Substitutions in a minibinder against ThiS

The starting design was a 94-residue minibinder that laid two helices against the thiamine biosynthesis protein ThiS from Bacillales. All structures and changes in binding described here came from computation, not experiment.

Target sequence: MNLIINGKTVTFGDEIETVEHLLQAQNLHERVVIVELNKNILQKEEHSDACLKDGDILEVVSFVGGG

Starting binder sequence: QILRITIPIPKGVNPIEVVYNLMKLHQDIVKYLDKHGIDDTRIVANFRAAFAAVAAGRLPVLLEAEVPVDLGSPEGKRIVAMRDRLREVARRPQ

The predicted pose of the binder on its target:
């Protein structure tokens, strides 16, 4: 699966199905983040149910913080 | 018609609130430009750099953009409102 994240193409295996899976694979699951999927800003509660498709476009912004 | 956006984002802002409003303004602009077939490459790059800088605490940031937009349209009015919202959020220290 190829995703466009912050303007760059990133390749993932079949285990990545949701935004939450993506965040875990990027080690962002415990950070404060704002995620935009295909020009829609997601609520945190939507990450586990937001399904990803090949060619999806994301902006993922993580914030500096302890932990 | 050109909407000029110049917003200083100082140290001490709420970075989460500022990035959220930056992303909302960016979405409204890009949606308008895409609808009208206008190249959005430079504006996208500018907003992405601002997201990253504010989120990393690399402040101050000066957000600058020139947006070709019909200010009389509903979309144009929404973009102006979002610019004003972002300016207000950026004036409030955390």
């Amino acid at each position: 699966m190829n995703l466009i994240i912050n303007g760059k193409t990133v390749t993932f295996g079949d285990e990545i199905e949701t935004v939450e899976h993506l965040l875990q694979a990027q080690n962002l699951h415990e950070r404060v983040v704002i995620v935009e999927l295909n020009k829609n800003i997601l609520q945190k509660e939507e990450h586990s149910d937001a399904c990803l498709k090949d060619g999806d476009i994301l902006e993922v912004v993580s914030f500096v913080g302890g932990g | 018609q050109i909407l000029r956006i110049t917003i200083p984002i100082p140290k001490g802002v709420n970075p989460i609130e500022v990035v959220y409003n930056l992303m909302k303004l960016h979405q409204d602009i890009v949606k308008y430009l895409d609808k009208h077939g206008i190249d959005d490459t430079r504006i996208v790059a500018n907003f992405r750099a601002a997201f990253a800088a504010v989120a990393a605490g690399r402040l101050p940031v000066l957000l600058e953009a020139e947006v070709p937009v019909d200010l009389g349209s509903p979309e144009g009015k929404r973009i102006v409102a979002m610019r004003d919202r972002l300016r207000e959020v950026a004036r409030r220290p955390q």

The binder's first helix set P15, I16, V19 and M23 against a hydrophobic patch formed by the target's V32, I34, V61 and F63. Further along, Y20, K24 and Q27 rested on target I41, and Q27 and D34 made polar contacts with target K39. From the second helix, R48 reached target N6 and E59, F51 covered V61, and A55 lay against F63. Each candidate was compared with the parent, the best design up to that point.

1. Q to W at position 27, with R to H at position 48, was predicted to weaken binding greatly. In the parent, Q27 hydrogen-bonded to the backbone of target K39, and R48 formed a salt bridge with target E59. Histidine is shorter than arginine and usually neutral, so it may have lost that pairing, but the candidate gave no reliable complex to inspect.

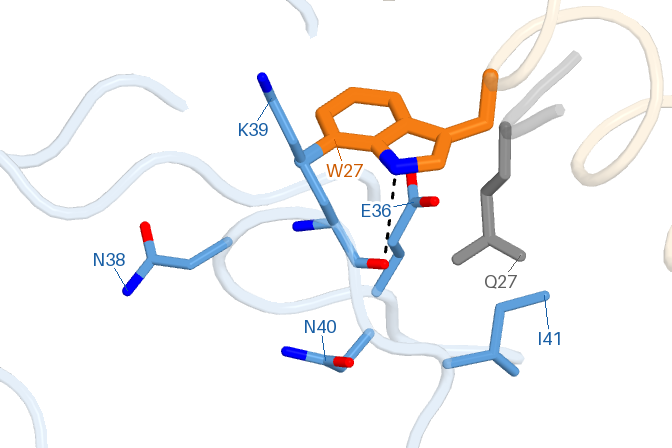
Q to W at position 27 near target K39 and I41, with the old side chain in gray, the new one in orange and target residues in blue. Here and below, any dashes link polar atoms that lie close in one sampled model; a bond that most other predictions lack is treated as absent in the text.

2. Q to M at position 27 and V to R at position 30 were together predicted to strengthen binding. M27 gave up the glutamine's hydrogen bond and its contact with target I41, lying instead against E36 and K39. V30 had only grazed target K39, whereas the longer, positive R30 formed a salt bridge with E36. That charge pair was a plausible source of the gain, though neither substitution was tested alone. This candidate became the parent.

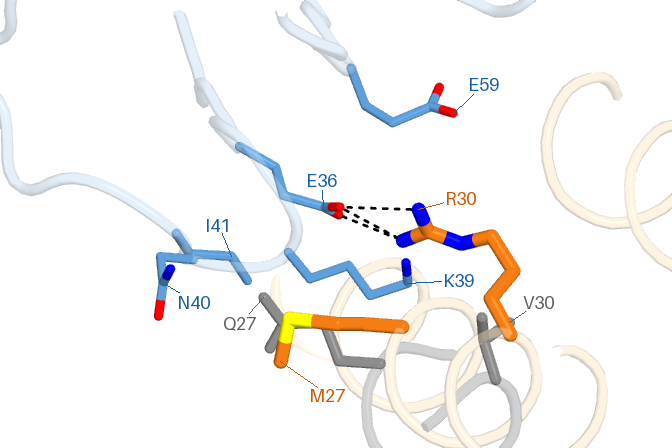
Q to M at position 27 and V to R at position 30, beside target E36, K39 and I41.

3. Combining D to E at position 34 with A to M at position 55 was predicted to weaken binding sharply. E34 kept the salt bridge to target K39, and small contacts appeared elsewhere on the first helix. M55 reached target V61 as well as F63, but the backbone hydrogen bond that A55 had made with target V64 disappeared. The larger side chain may have held the second helix off the surface.

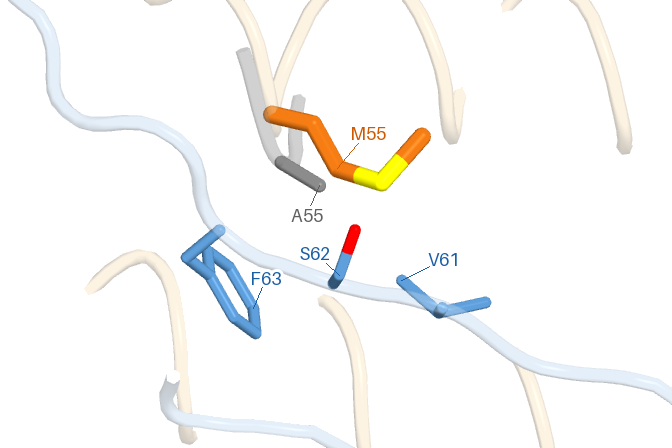
A to M at position 55, beside target V61, S62 and F63.

4. With P to V at position 15 and F to I at position 51, binding was predicted to strengthen. Both new residues kept their predecessors' partners, V15 on target F63 and I51 on target V61. Around them, Y20 gained target I34 and M27 gained N40 and I41, while I16 left V32 and V19 left I34. The smaller residue at 51, or the removal of proline's rigid ring, may have let the helices settle differently. Both substitutions were carried forward in the new parent.

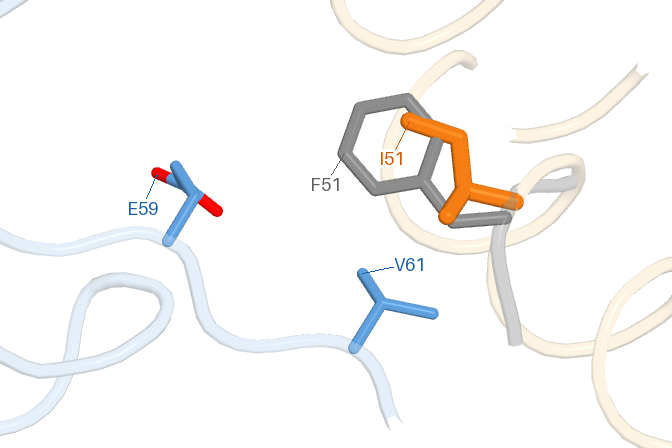
F to I at position 51, beside target E59 and V61.

5. M to Q at position 27, paired with R to Q at position 48, was predicted to weaken binding severely. Q27 hydrogen-bonded to the backbone of target I41 but lost the methionine's contacts with E36 and N40. Neutral Q48 only brushed target E59, losing the salt bridge and the contact with N6, and M23 also came away from E59. The new hydrogen bond seemed poor compensation for those losses.

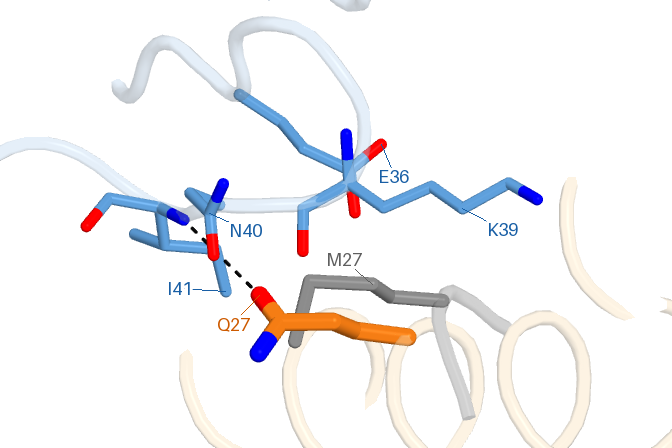
M to Q at position 27, among target E36, K39, N40 and I41.

6. A large predicted weakening of binding followed M to F at position 27 and R to A at position 48. The phenylalanine lay against target E36 and K39 but missed N40 and I41, which the flexible methionine had reached. A48, with only a methyl group, made no lasting contact with the target. The lost charge pair with E59 was a likely contributor.

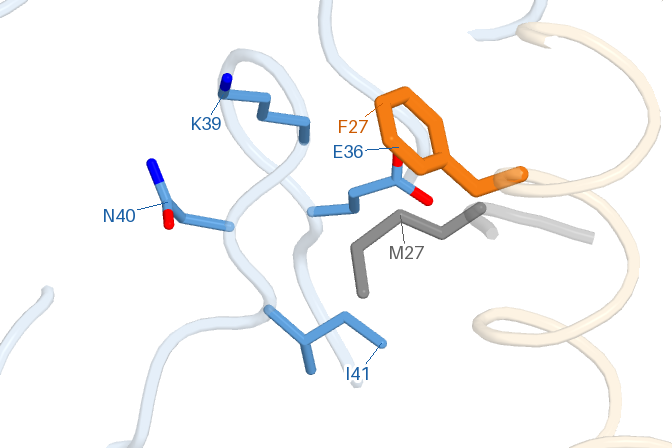
M to F at position 27, among target E36, K39, N40 and I41.

7. M to W at position 23 and K to Y at position 24 were predicted to weaken binding considerably. Y24 stayed on target I41, as the lysine had. W23 kept the methionine's partners, I34, E59 and V61, added E36, I41 and V60, and hydrogen-bonded to E36. However, V19 lost target V61, and M27 lost K39 and N40. The bulky indole may have won its contacts by displacing its neighbors.

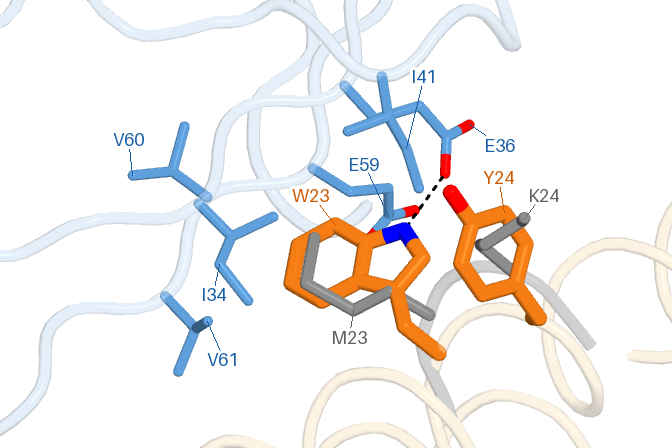
M to W at position 23 and K to Y at position 24, against target I34, E36, I41, E59 and V61.

8. Binding was predicted to weaken steeply with M to R at position 23 and R to K at position 30. K30 preserved the salt bridge with target E36, and R23 formed salt bridges with E36 and E59. Yet R23 abandoned target I34 and V61, and V19 also lost V61. Hydrophobic cover at this spot appeared to be worth more than extra charge pairs.

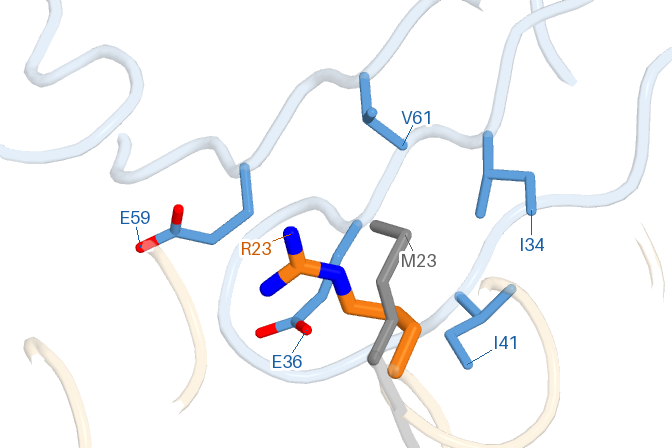
R in place of M at position 23, near target I34, E36, E59 and V61.

9. The candidate with D to E at position 34 and A to D at position 55 was predicted to bind far more weakly. It could not be placed on the target with confidence, so the cause remained uncertain. E34 had preserved the salt bridge to target K39 in candidate 3, which made the aspartate more suspect: it would put a charge where alanine had met the aromatic ring of target F63.

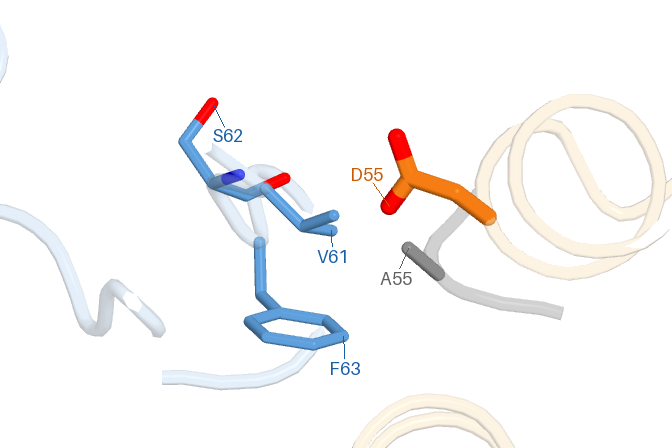
A to D at position 55, near target V61, S62 and F63.

10. M to E at position 27, together with A to F at position 55, was predicted to weaken binding drastically. No dependable arrangement of the complex emerged. Judging from the parent, E27 would bring a negative charge close to target E36, and F55 would need much more room beside target F63 than alanine did. Either could have been responsible.

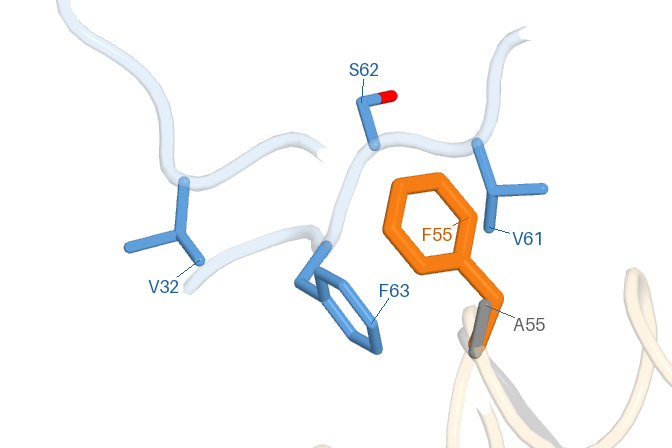
A to F at position 55, laid onto the parent's pose beside target V32, V61 and F63.

11. I to V at position 16 and Y to F at position 20 left predicted binding essentially unchanged. V16 still touched target F63, and F20 kept I34 while adding I41. Both substitutions preserved hydrophobic character, and the tyrosine's hydroxyl seemed dispensable. The parent was retained.

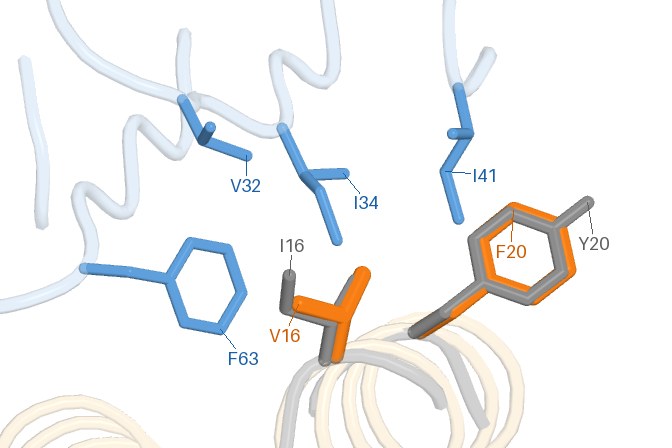
I to V at position 16 and Y to F at position 20, facing target V32, I34, I41 and F63.

12. Y to S at position 20, with R to E at position 48, was predicted to weaken binding by a wide margin. The small serine scarcely reached target I34, which the aromatic ring had covered. E48 lost N6 and E59, and would be expected to repel the latter. V19 also left target V61 and M23 left E59, suggesting that the disturbance spread beyond the substituted positions.

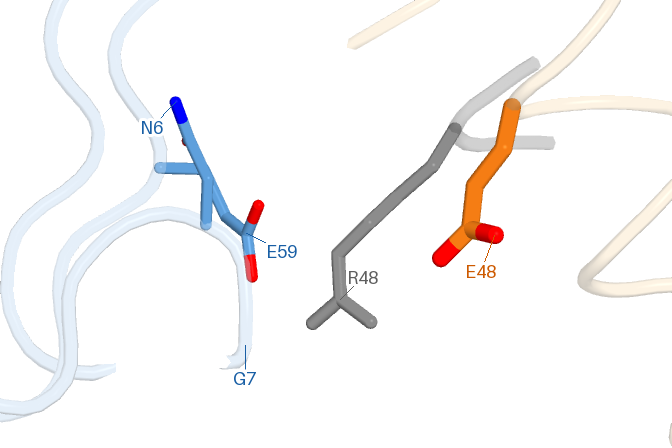
R to E at position 48, near target N6, G7 and E59.

13. Predicted binding stayed about level with I to Y at position 16 and M to A at position 27. Y16 extended beyond target F63 to V32 and I34, whereas A27 kept only K39 of the methionine's partners, and R30 gained a contact with K39. Either a gain at 16 offset a loss at 27, or neither mattered much. The parent stayed in place.

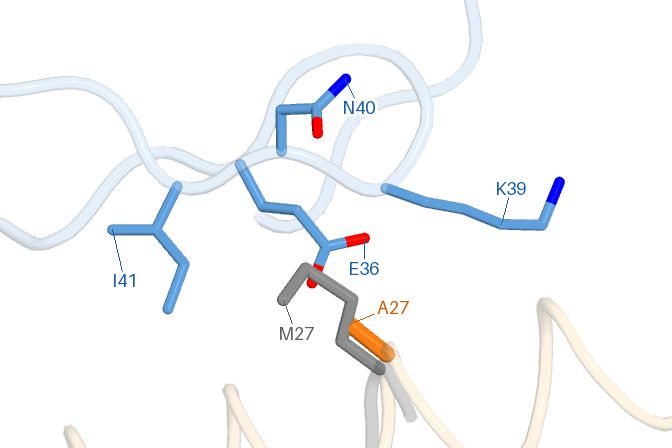
M to A at position 27, near target E36, K39, N40 and I41.

14. M to Q at position 27 and K to N at position 31 were predicted to weaken binding. Q27 hydrogen-bonded to the backbone of target K39 but lost N40 and I41. N31 still touched and hydrogen-bonded to K39, though no longer to its backbone as K31 had. Meanwhile Y20 lost target I34 and M23 lost E59, so looser packing along the helix may have been the cost.

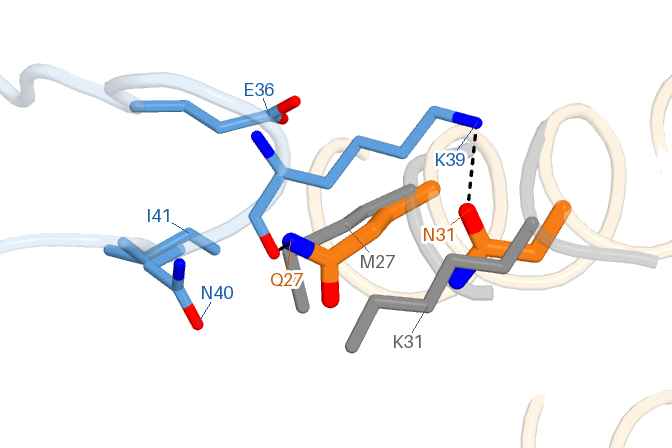
M to Q at position 27 and K to N at position 31, beside target E36, K39, N40 and I41.

15. For M to D at position 23 with I to V at position 51, the prediction was much weaker binding. The model offered no trustworthy placement. Aspartate would replace the methionine's cover of target I34 and V61 with a negative charge near E59, a likely mismatch, and the shorter valine might have further uncovered V61.

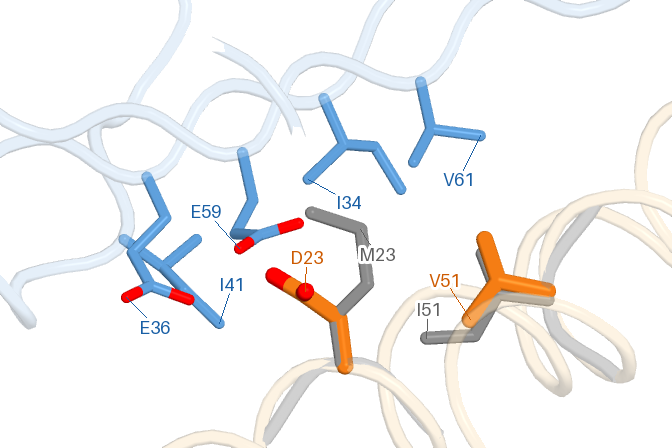
M to D at position 23 and I to V at position 51, laid onto the parent's pose near target I34, E59 and V61.

16. R to N at position 48 and A to Q at position 52 were predicted to weaken binding. Neither residue at 52 engaged the target consistently. N48 lost target N6 and E59, while M23 lost E59 and D34 lost its salt bridge to K39. This again pointed to the arginine, although the contacts did not explain why the penalty was milder than in other candidates lacking it.

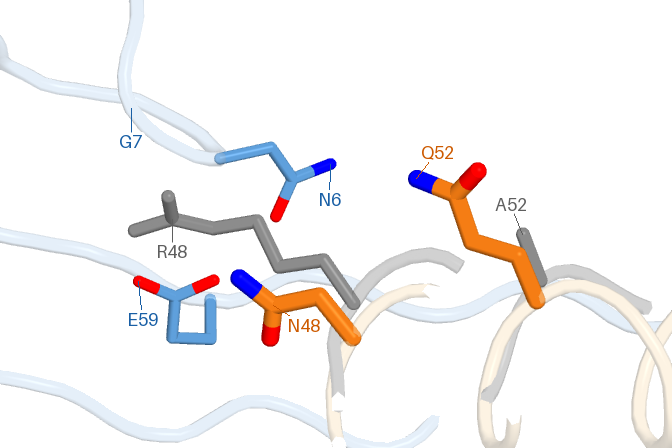
R to N at position 48 and A to Q at position 52, near target N6, G7 and E59.

The best design overall was candidate 4, carrying P to V at position 15, Q to M at position 27, V to R at position 30 and F to I at position 51. It was predicted to bind far more strongly than the starting design, with a confidently modelled interface.

Final binder sequence: QILRITIPIPKGVNVIEVVYNLMKLHMDIRKYLDKHGIDDTRIVANFRAAIAAVAAGRLPVLLEAEVPVDLGSPEGKRIVAMRDRLREVARRPQ

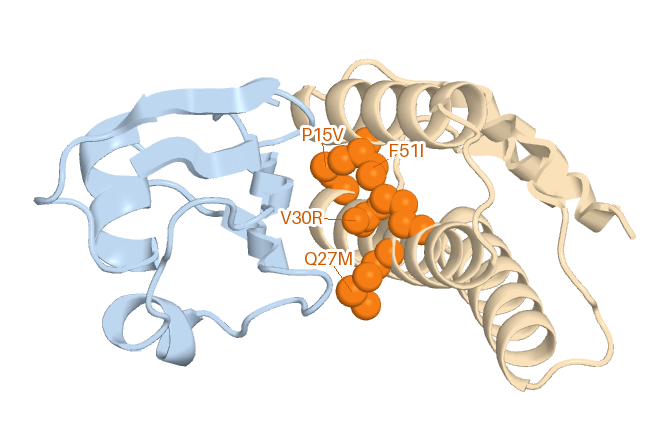
The final complex, with the target in pale blue, the binder in pale orange and side chains that differ from the start as orange spheres.

Because substitutions came in pairs, preferences at single positions remain inferences. The predictions favor hydrophobic cover of the target's I34, V61 and F63, supplied by binder V15, V19, M23 and I51, an aromatic ring at 20 and a small alanine at 55. Position 16 accommodated hydrophobic side chains of different sizes. Methionine suited position 27, against the target's K39 to I41 loop, although alanine was tolerated alongside Y16.

Around that core, the predictions favor complementary charges: binder R48 with target E59, R30 with E36, and D34 with K39, where K31 also bonded to the backbone. They argue against losing the arginine at 48, putting bulk or charge at 23 or 55, and trading hydrophobic packing for extra polar contacts.